The target is a TIGR01777 family protein from Flavobacteriales, or possibly one domain of it.

Target sequence: MRKIALRTSIVLGNNGGAFPKLKAITKLGLGGKQGRGNQNISWIHIEDFCKTIEFIINDENISGPINITAPNPLHNEDFMKKLRQQMKIPFGLNAPVWQLEIASIFLKTETELLIKSRNVYPEKLLQYGFEFKYPIIESTFKDLA

Starting minibinder: DDDEYEHVIEVGDADIEIGVPSIEDKKQFNDKKLRREILRHLKKLLKNKKFEVDEPVDDGVLLIYVHPDKDN

Co-folded model of the target and the binder:
Amino acid sequence: MRKIALRTSIVLGNNGGAFPKLKAITKLGLGGKQGRGNQNISWIHIEDFCKTIEFIINDENISGPINITAPNPLHNEDFMKKLRQQMKIPFGLNAPVWQLEIASIFLKTETELLIKSRNVYPEKLLQYGFEFKYPIIESTFKDLA
Amino acid sequence: DDDEYEHVIEVGDADIEIGVPSIEDKKQFNDKKLRREILRHLKKLLKNKKFEVDEPVDDGVLLIYVHPDKDN
């Protein structure tokens, strides 16, 4: 039996996970930078997440732990700015950590996904020749937002 | 034939096991809506394959079992 361990970043999709909650806070005008805003956000579009699984299933030579993340992480401030721009929301209050904890009570969101810095790169996946449909956040937001 | 079936669980003939833990302590795959959306996308991509997405207990791991093709 082939056993493959995948290490994934935040999976962005419209039904479940963090992204619907990010859209909700952005619509409320709370979509400024979260925390310090310079933390790196690693992410993957749900279609690319599932395509990597298909890719691995169909290539018997793939083994070992594999990072499943889009190859273009970005700072939280830029992530939130591009989300506001796609949603055409001209206003976004910055959210210090204590405001995120209050919002998490009302929106049931995981604040640590927004605050912790992650810089994960899909080295093996690219070496095996996987091609992302959504390699940059702008195209992901154009599809999902 | 398949009449000698005694104690075979469904994943017993799987030839691929894919485990996807969350990167951090946050267990995004415990979200049933997200898991359902992943399943919908996988069904489109893997429509010629027999596969199962296991129900996680509370460990936040997404487990996918893929069975051999019937012509293999």

All structures and binding effects here are model predictions, and experiments might show something different.

The first round swaps the binder's Val66→Met, which is predicted to impair binding severely. Both side chains, on the binder's third strand, lie against the target's Ile57, so the contacts say little about why. The longer, more flexible methionine may fit less neatly than a compact valine. The starting design remains the running best.

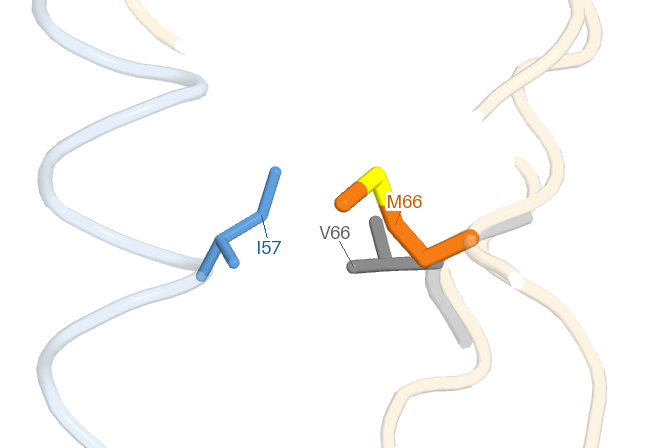
Val66→Met beside the target's Ile57, with the old side chain in gray, the new one in orange and target residues in blue. These views use one predicted model apiece and draw its polar contacts as dashes; the description keeps to bonds found in a majority of the models.

Glu24→Tyr/Leu42→Tyr is also predicted to impair binding greatly. In a binder loop, Tyr24 reaches the target's Ser9, Ile10 and Ser42 but gives up the glutamate's salt bridge to Arg118. In the binder's helix, Leu42 rested on the target's Cys50 and Ile53, whereas Tyr42 only grazes Cys50. Either swap could be responsible.

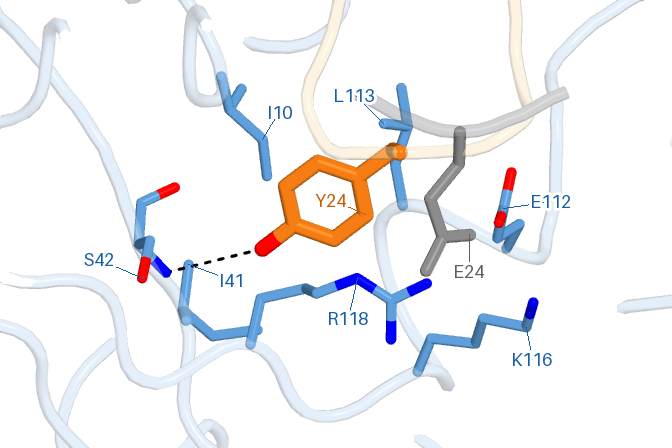
Glu24→Tyr among target residues including Ile10, Ser42 and Arg118.

With Asp15→Arg, the prediction is again for much weaker binding. Asp15 lies on the binder's first strand, which pairs with a target strand through backbone hydrogen bonds. Its own bond to the target's Arg2 disappears, the binder moves, and the binder's Glu17 loses its backbone bonds to Arg2 and Ile4. A positive charge may be unwelcome near the target's Arg2 and Lys3.

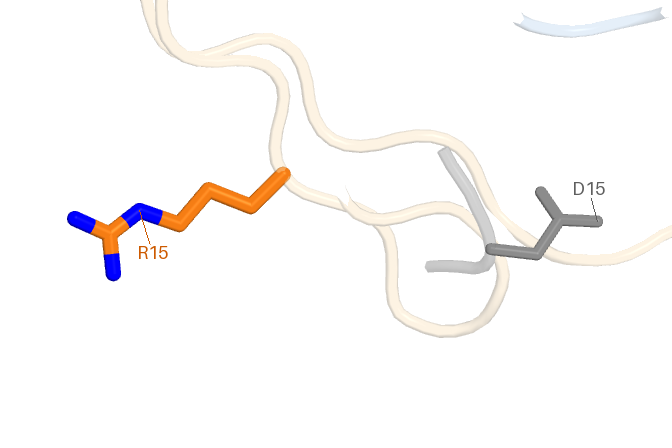
Asp15→Arg, with the old binder laid onto the new pose and no target residue close enough to draw.

Next, Asp31→Gln/Leu42→Tyr is predicted to impair binding sharply. Asp31, in a binder loop, touched the target's Gly16 and hydrogen-bonded to the backbone of Gly17, while Leu42 covered Cys50 and Ile53. The variant cannot be placed reliably on the target, so its new contacts are unknown.

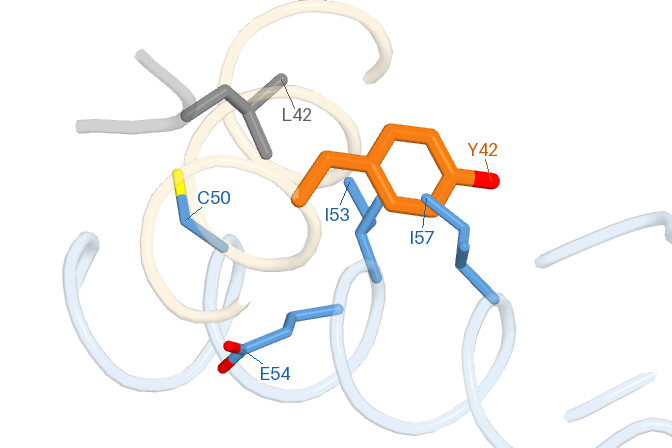
Leu42→Tyr, laid onto the earlier pose, near the target's Cys50, Ile53, Glu54 and Ile57.

His41→Ile is predicted to improve binding. From the binder's helix, histidine touched the target's Ile46, Glu47 and Cys50; isoleucine keeps only Ile46 and Cys50. Those are nonpolar, so a hydrocarbon side chain probably suits them better than a polar ring. The fit of a contact can matter more than the number of neighbors. This design becomes the running best.

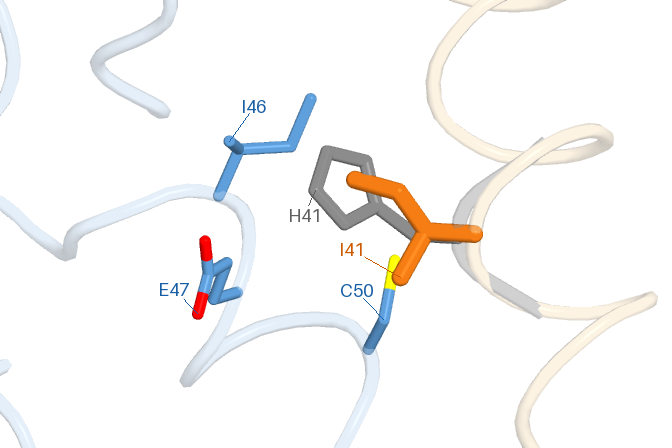
His41→Ile beside the target's Ile46, Glu47 and Cys50.

Val20→Tyr brings a large predicted loss of binding. On the binder's pairing strand, valine nestled among the target's Leu6, Thr8 and Phe49. Tyrosine retains only Thr8, and as the binder repositions, its Pro21 loses a backbone bond to that same threonine. The space seems too tight for an aromatic ring.

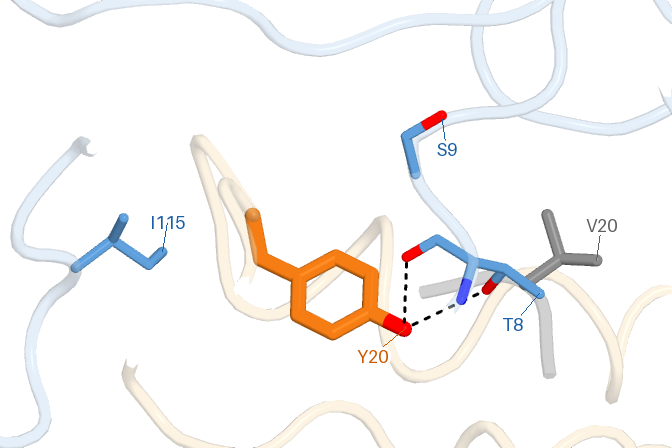
Val20→Tyr, with the old binder laid onto the new pose, near the target's Thr8, Ser9 and Ile115.

The following round, Ala14→Leu/Asp15→Arg, is predicted to impair binding heavily. Ala14, in the loop before the binder's first strand, only brushed the target's Met1, and neither new residue holds a lasting contact. The binder is displaced and its Glu17 again comes unpaired. Asp15→Arg did this alone, so the leucine's effect is unclear.

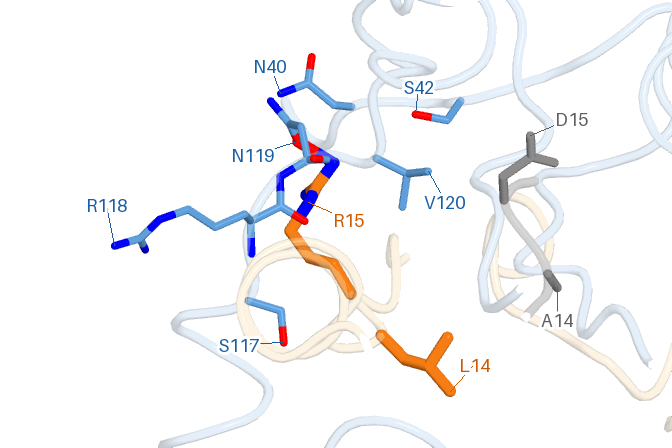
Ala14→Leu/Asp15→Arg, with the old binder laid onto the new pose, near target residues including Asn40, Ser42 and Arg118.

For Asp25→Tyr, predicted binding falls steeply. The aspartate, in a binder loop, hardly reached the target's Leu113, while tyrosine spreads over Thr8, Ser9, Ile10, Leu113 and Arg118. Meanwhile the binder's Val20 leaves the target's Phe49, and its Pro21 loses the backbone bond to Thr8. In this design, the ring may gain its contacts by prying the neighboring strand loose.

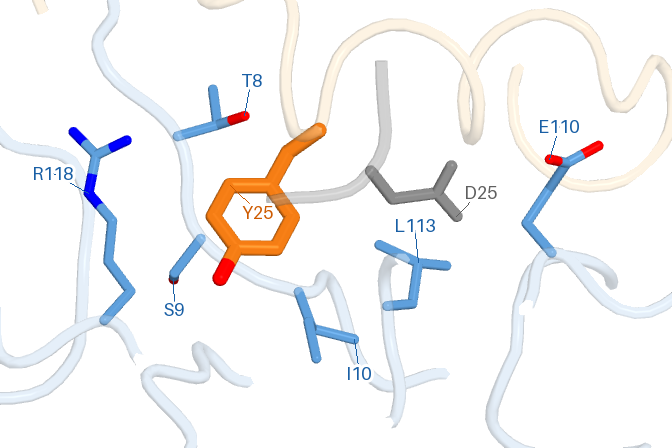
Asp25→Tyr among target residues including Thr8, Ser9, Ile10, Leu113 and Arg118.

Glu37→Asp is predicted to impair binding, though less drastically. Both acids, in the binder's helix, hydrogen-bond to the target's Asn15 and touch Ile46. Farther off, the binder's Val20 and Pro21 lose some contacts while other residues gain some. Perhaps the shorter side chain reaches Asn15 only with a small adjustment of the binder, but the contacts do not settle this.

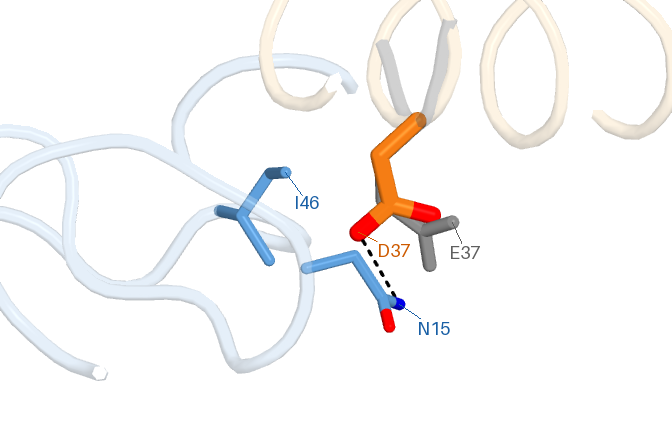
Glu37→Asp beside the target's Asn15 and Ile46.

Ala14→Arg is predicted to impair binding badly. The faint contact with the target's Met1 vanishes and the binder settles differently, losing the backbone bonds from its Asp15 to the target's Arg2 and from its Pro21 to Thr8. As at binder position 15, added positive charge may disturb this end of the strand, although bulk could also matter.

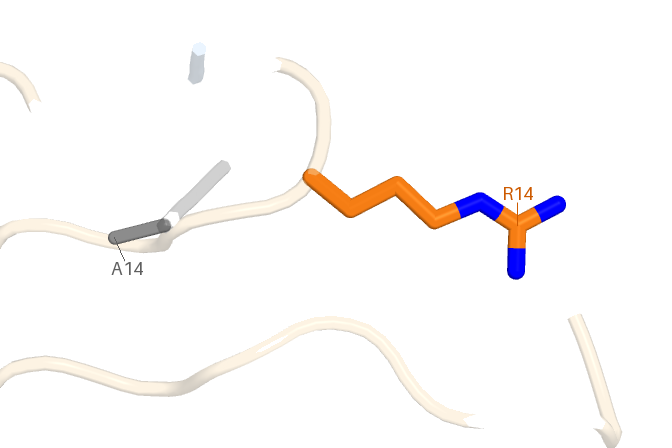
Ala14→Arg, with the old binder laid onto the new pose and no target residue within drawing range.

A major drop in predicted binding follows Asp31→Leu. As with the earlier variant carrying glutamine here, no dependable bound arrangement emerges, but this time the swap stands alone. Leucine cannot reproduce the aspartate's hydrogen bond to the backbone of the target's Gly17. A short, polar acceptor appears well suited to this glycine-rich target loop.

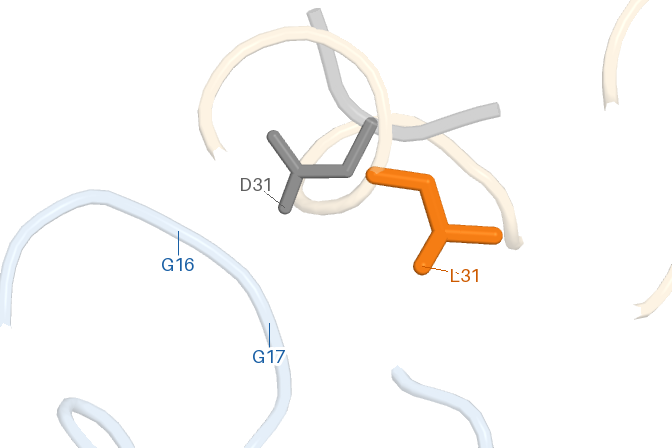
Asp31→Leu near the target's Gly16 and Gly17.

Asp15→Arg/Leu62→Gln is predicted to impair binding by a wide margin. Arg15 now makes backbone bonds to the target's Arg2 and Ile4, the former partners of the binder's Glu17, which suggests that the strand has slipped out of register. On the binder's third strand, Gln62 loses the leucine's light touch on the target's Phe49. Its contribution cannot be separated from the arginine's.

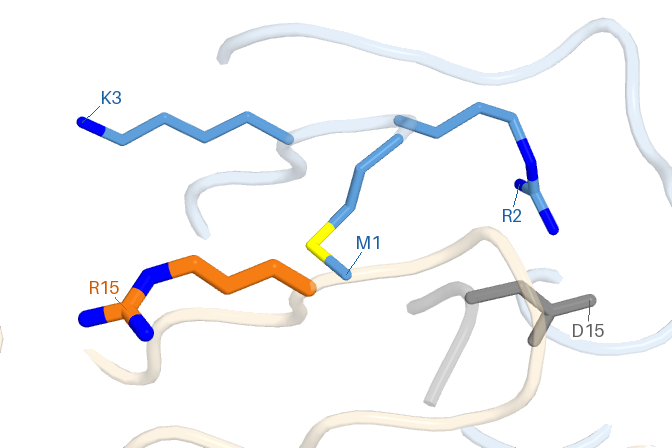
Asp15→Arg, with the old binder laid onto the new pose, beside the target's Met1, Arg2 and Lys3.

Leu42→Gln/Leu46→Phe is likewise predicted to impair binding strongly. Gln42 keeps the target's Cys50 but loses Ile53, and Phe46, just past the binder's helix, keeps Glu54 but loses Ile57. The binder moves, and its Val20 leaves the target's Leu6, Thr8 and Phe49. Together the leucines probably seal a hydrophobic patch that this pair covers poorly.

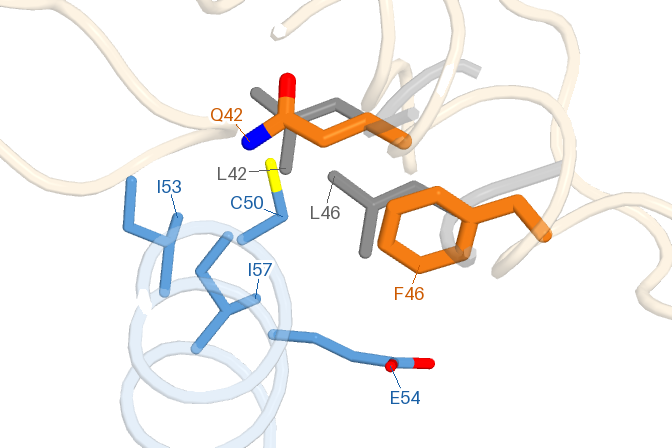
Leu42→Gln/Leu46→Phe against the target's Cys50, Ile53, Glu54 and Ile57.

Glu24→Ser leaves predicted binding about the same. In the running best, Glu24 touches the target's Ser42; serine instead hydrogen-bonds to Glu110 and touches Glu112. Nearby, the binder's Ile23 gains contacts as Pro21 loses them. The loop seems able to trade one modest set of interactions for another, and the swap is not kept.

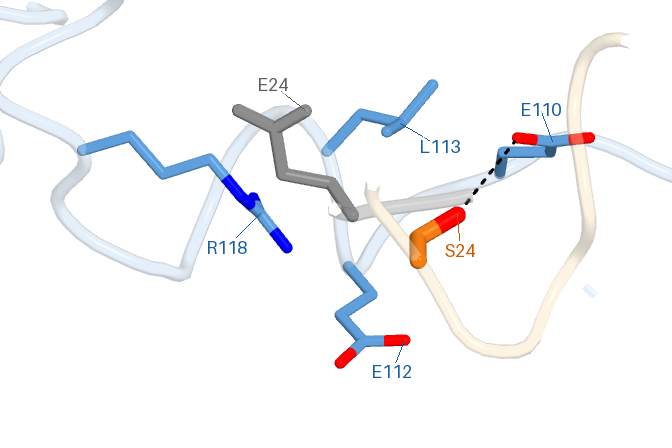
Glu24→Ser, with the old binder laid onto the new pose, near the target's Glu110, Glu112, Leu113 and Arg118.

Phe29→Thr is predicted to impair binding dramatically. The phenylalanine reached from a binder loop to the target's Thr8, Val11 and Phe49, and threonine holds none of them. New salt bridges elsewhere do not compensate. The ring likely fills a hydrophobic hollow that a small polar side chain leaves empty.

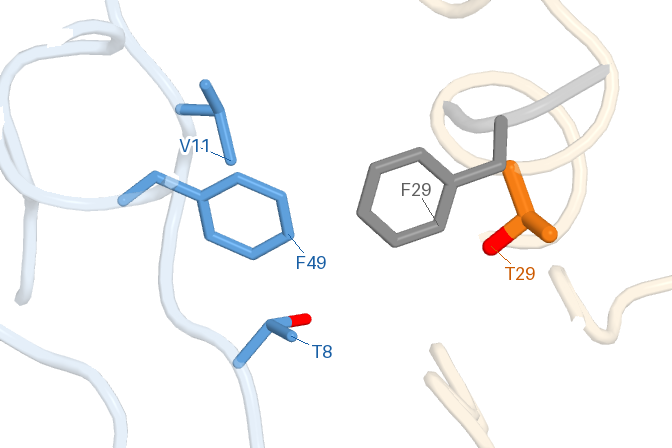
Phe29→Thr near the target's Thr8, Val11 and Phe49.

With Ser22→His/Leu42→Asn, binding is predicted to be far weaker. Ser22, at the end of the binder's pairing strand, only skimmed the target's Thr8 and Ser9, and the variant has no trustworthy placement. Losing Leu42's hydrophobic cover of the target's Cys50 and Ile53 is a plausible cause. Every replacement of Leu42 so far has fared badly, but always alongside another swap.

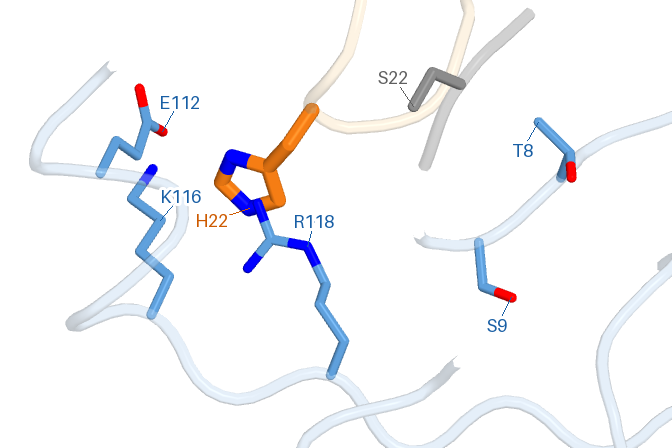
Ser22→His, laid onto the earlier pose, near target residues including Thr8, Ser9 and Arg118.

Pro21→Glu/Ser22→Pro is predicted to improve binding. Pro21 touched the target's Leu6 and Arg7 and made a backbone bond to Thr8. Glu21 keeps that bond and adds one to Leu6, while Pro22 stays marginal, just brushing Thr8. Proline has no backbone NH to donate, so replacing it at position 21 plausibly completes the strand pairing, though neither swap is tested alone. Both join Ile41 in the new running best.

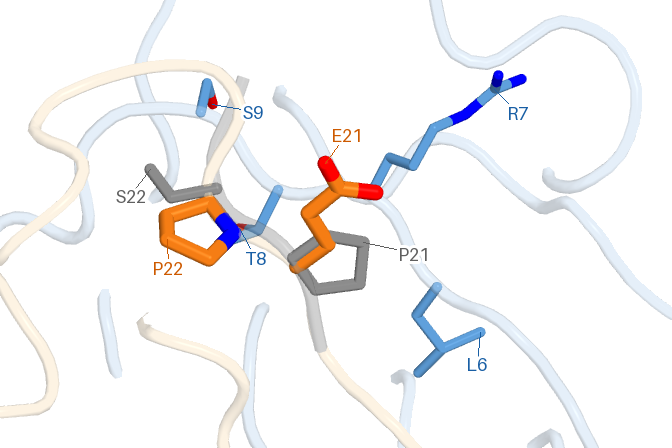
Pro21→Glu/Ser22→Pro along the target's Leu6, Arg7, Thr8 and Ser9.

Ile16→Leu/Leu45→Lys makes little difference to predicted binding. On the binder's strand, Leu16 preserves the contacts with the target's Arg2 and Ile57. In the helix, Lys45 still lies along the target's Cys50, Lys51 and Glu54 and adds a salt bridge to Glu47. Its hydrocarbon stem may stand in for leucine, while an exposed salt bridge often adds little. The running best is unchanged.

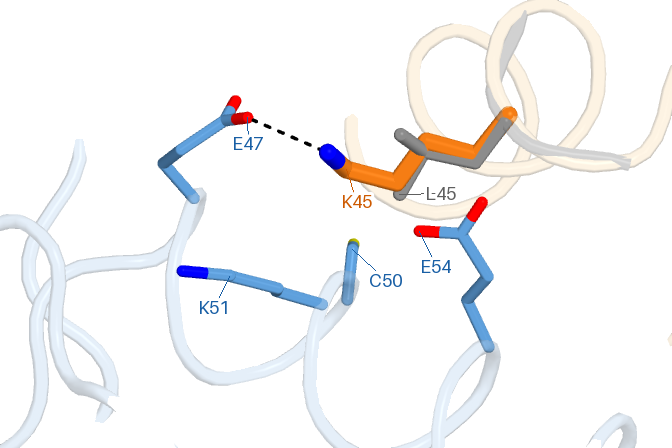
Leu45→Lys beside the target's Glu47, Cys50, Lys51 and Glu54.

Under Ile23→Leu/Asp25→Tyr, predicted binding holds roughly steady, and the pair is not kept. Leu23 retains the target's Arg7, Thr8 and Val120, including the backbone bond to Thr8, but loses Arg118. Tyr25 keeps the aspartate's contact with Leu113, adds Ala18 and hydrogen-bonds to the target's Lys21. Unlike in its earlier round, the ring stays clear of the target's Thr8 to Ile10. Leu23 or the changes at binder positions 21 and 22 may allow this, showing that a swap's effect can depend on its surroundings.

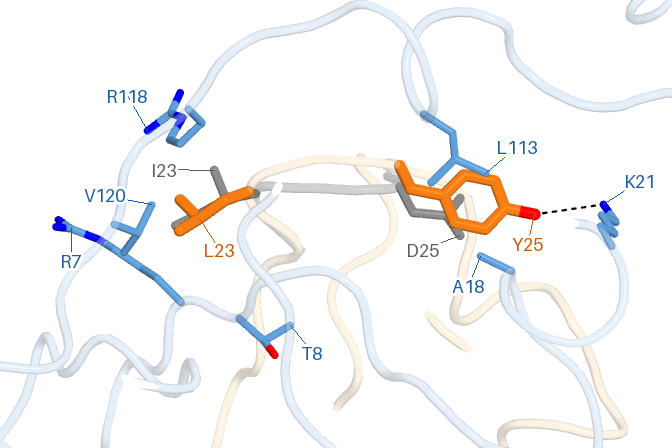
Ile23→Leu/Asp25→Tyr among target residues including Arg7, Thr8, Ala18, Lys21 and Leu113.

The best design overall carries Pro21→Glu/Ser22→Pro/His41→Ile. It is predicted to bind better than the starting design, with a confidently modelled interface.

Final sequence: DDDEYEHVIEVGDADIEIGVEPIEDKKQFNDKKLRREILRILKKLLKNKKFEVDEPVDDGVLLIYVHPDKDN

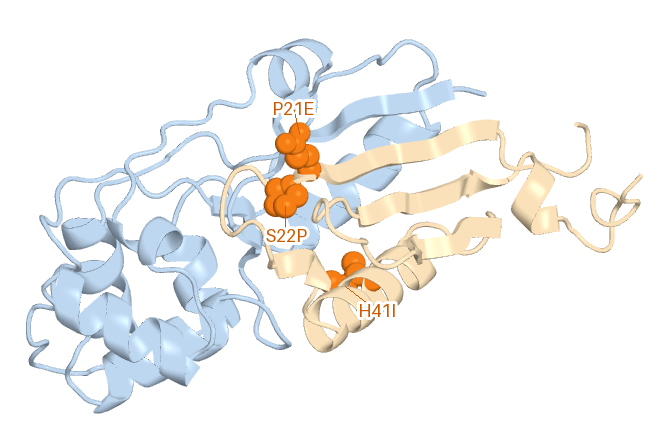
The whole final complex, with the target in pale blue, the binder in pale orange and the side chains that differ from the start as orange spheres.

Against this target, the predictions favor a binder strand, running from Asp15 to Ile23, that pairs with the backbone of the target's Arg2, Ile4, Leu6 and Thr8. They favor a free backbone NH at binder position 21 and disfavor arginine at 14 or 15.

Beside the strand, they favor well-fitted hydrophobic side chains. The binder's compact Val20 and aromatic Phe29 meet the target's Thr8 and Phe49. Its Ile38, Ile41, Leu42, Leu46 and Val66 cover the target helix from Ile46 to Ile57, although the evidence for the leucines comes only from paired swaps. At the target's Asn15 to Gly17 loop, the preference is for polar partners of the right length, aspartate at binder position 31 and glutamate at 37.

Binder positions 16, 23, 24, 25 and 45 tolerate some change without a predicted gain, though tyrosine at 25 depends on context. The swaps to avoid are those that crowd position 20, lengthen 66, shrink 29 or trade the strand pairing for extra contacts elsewhere.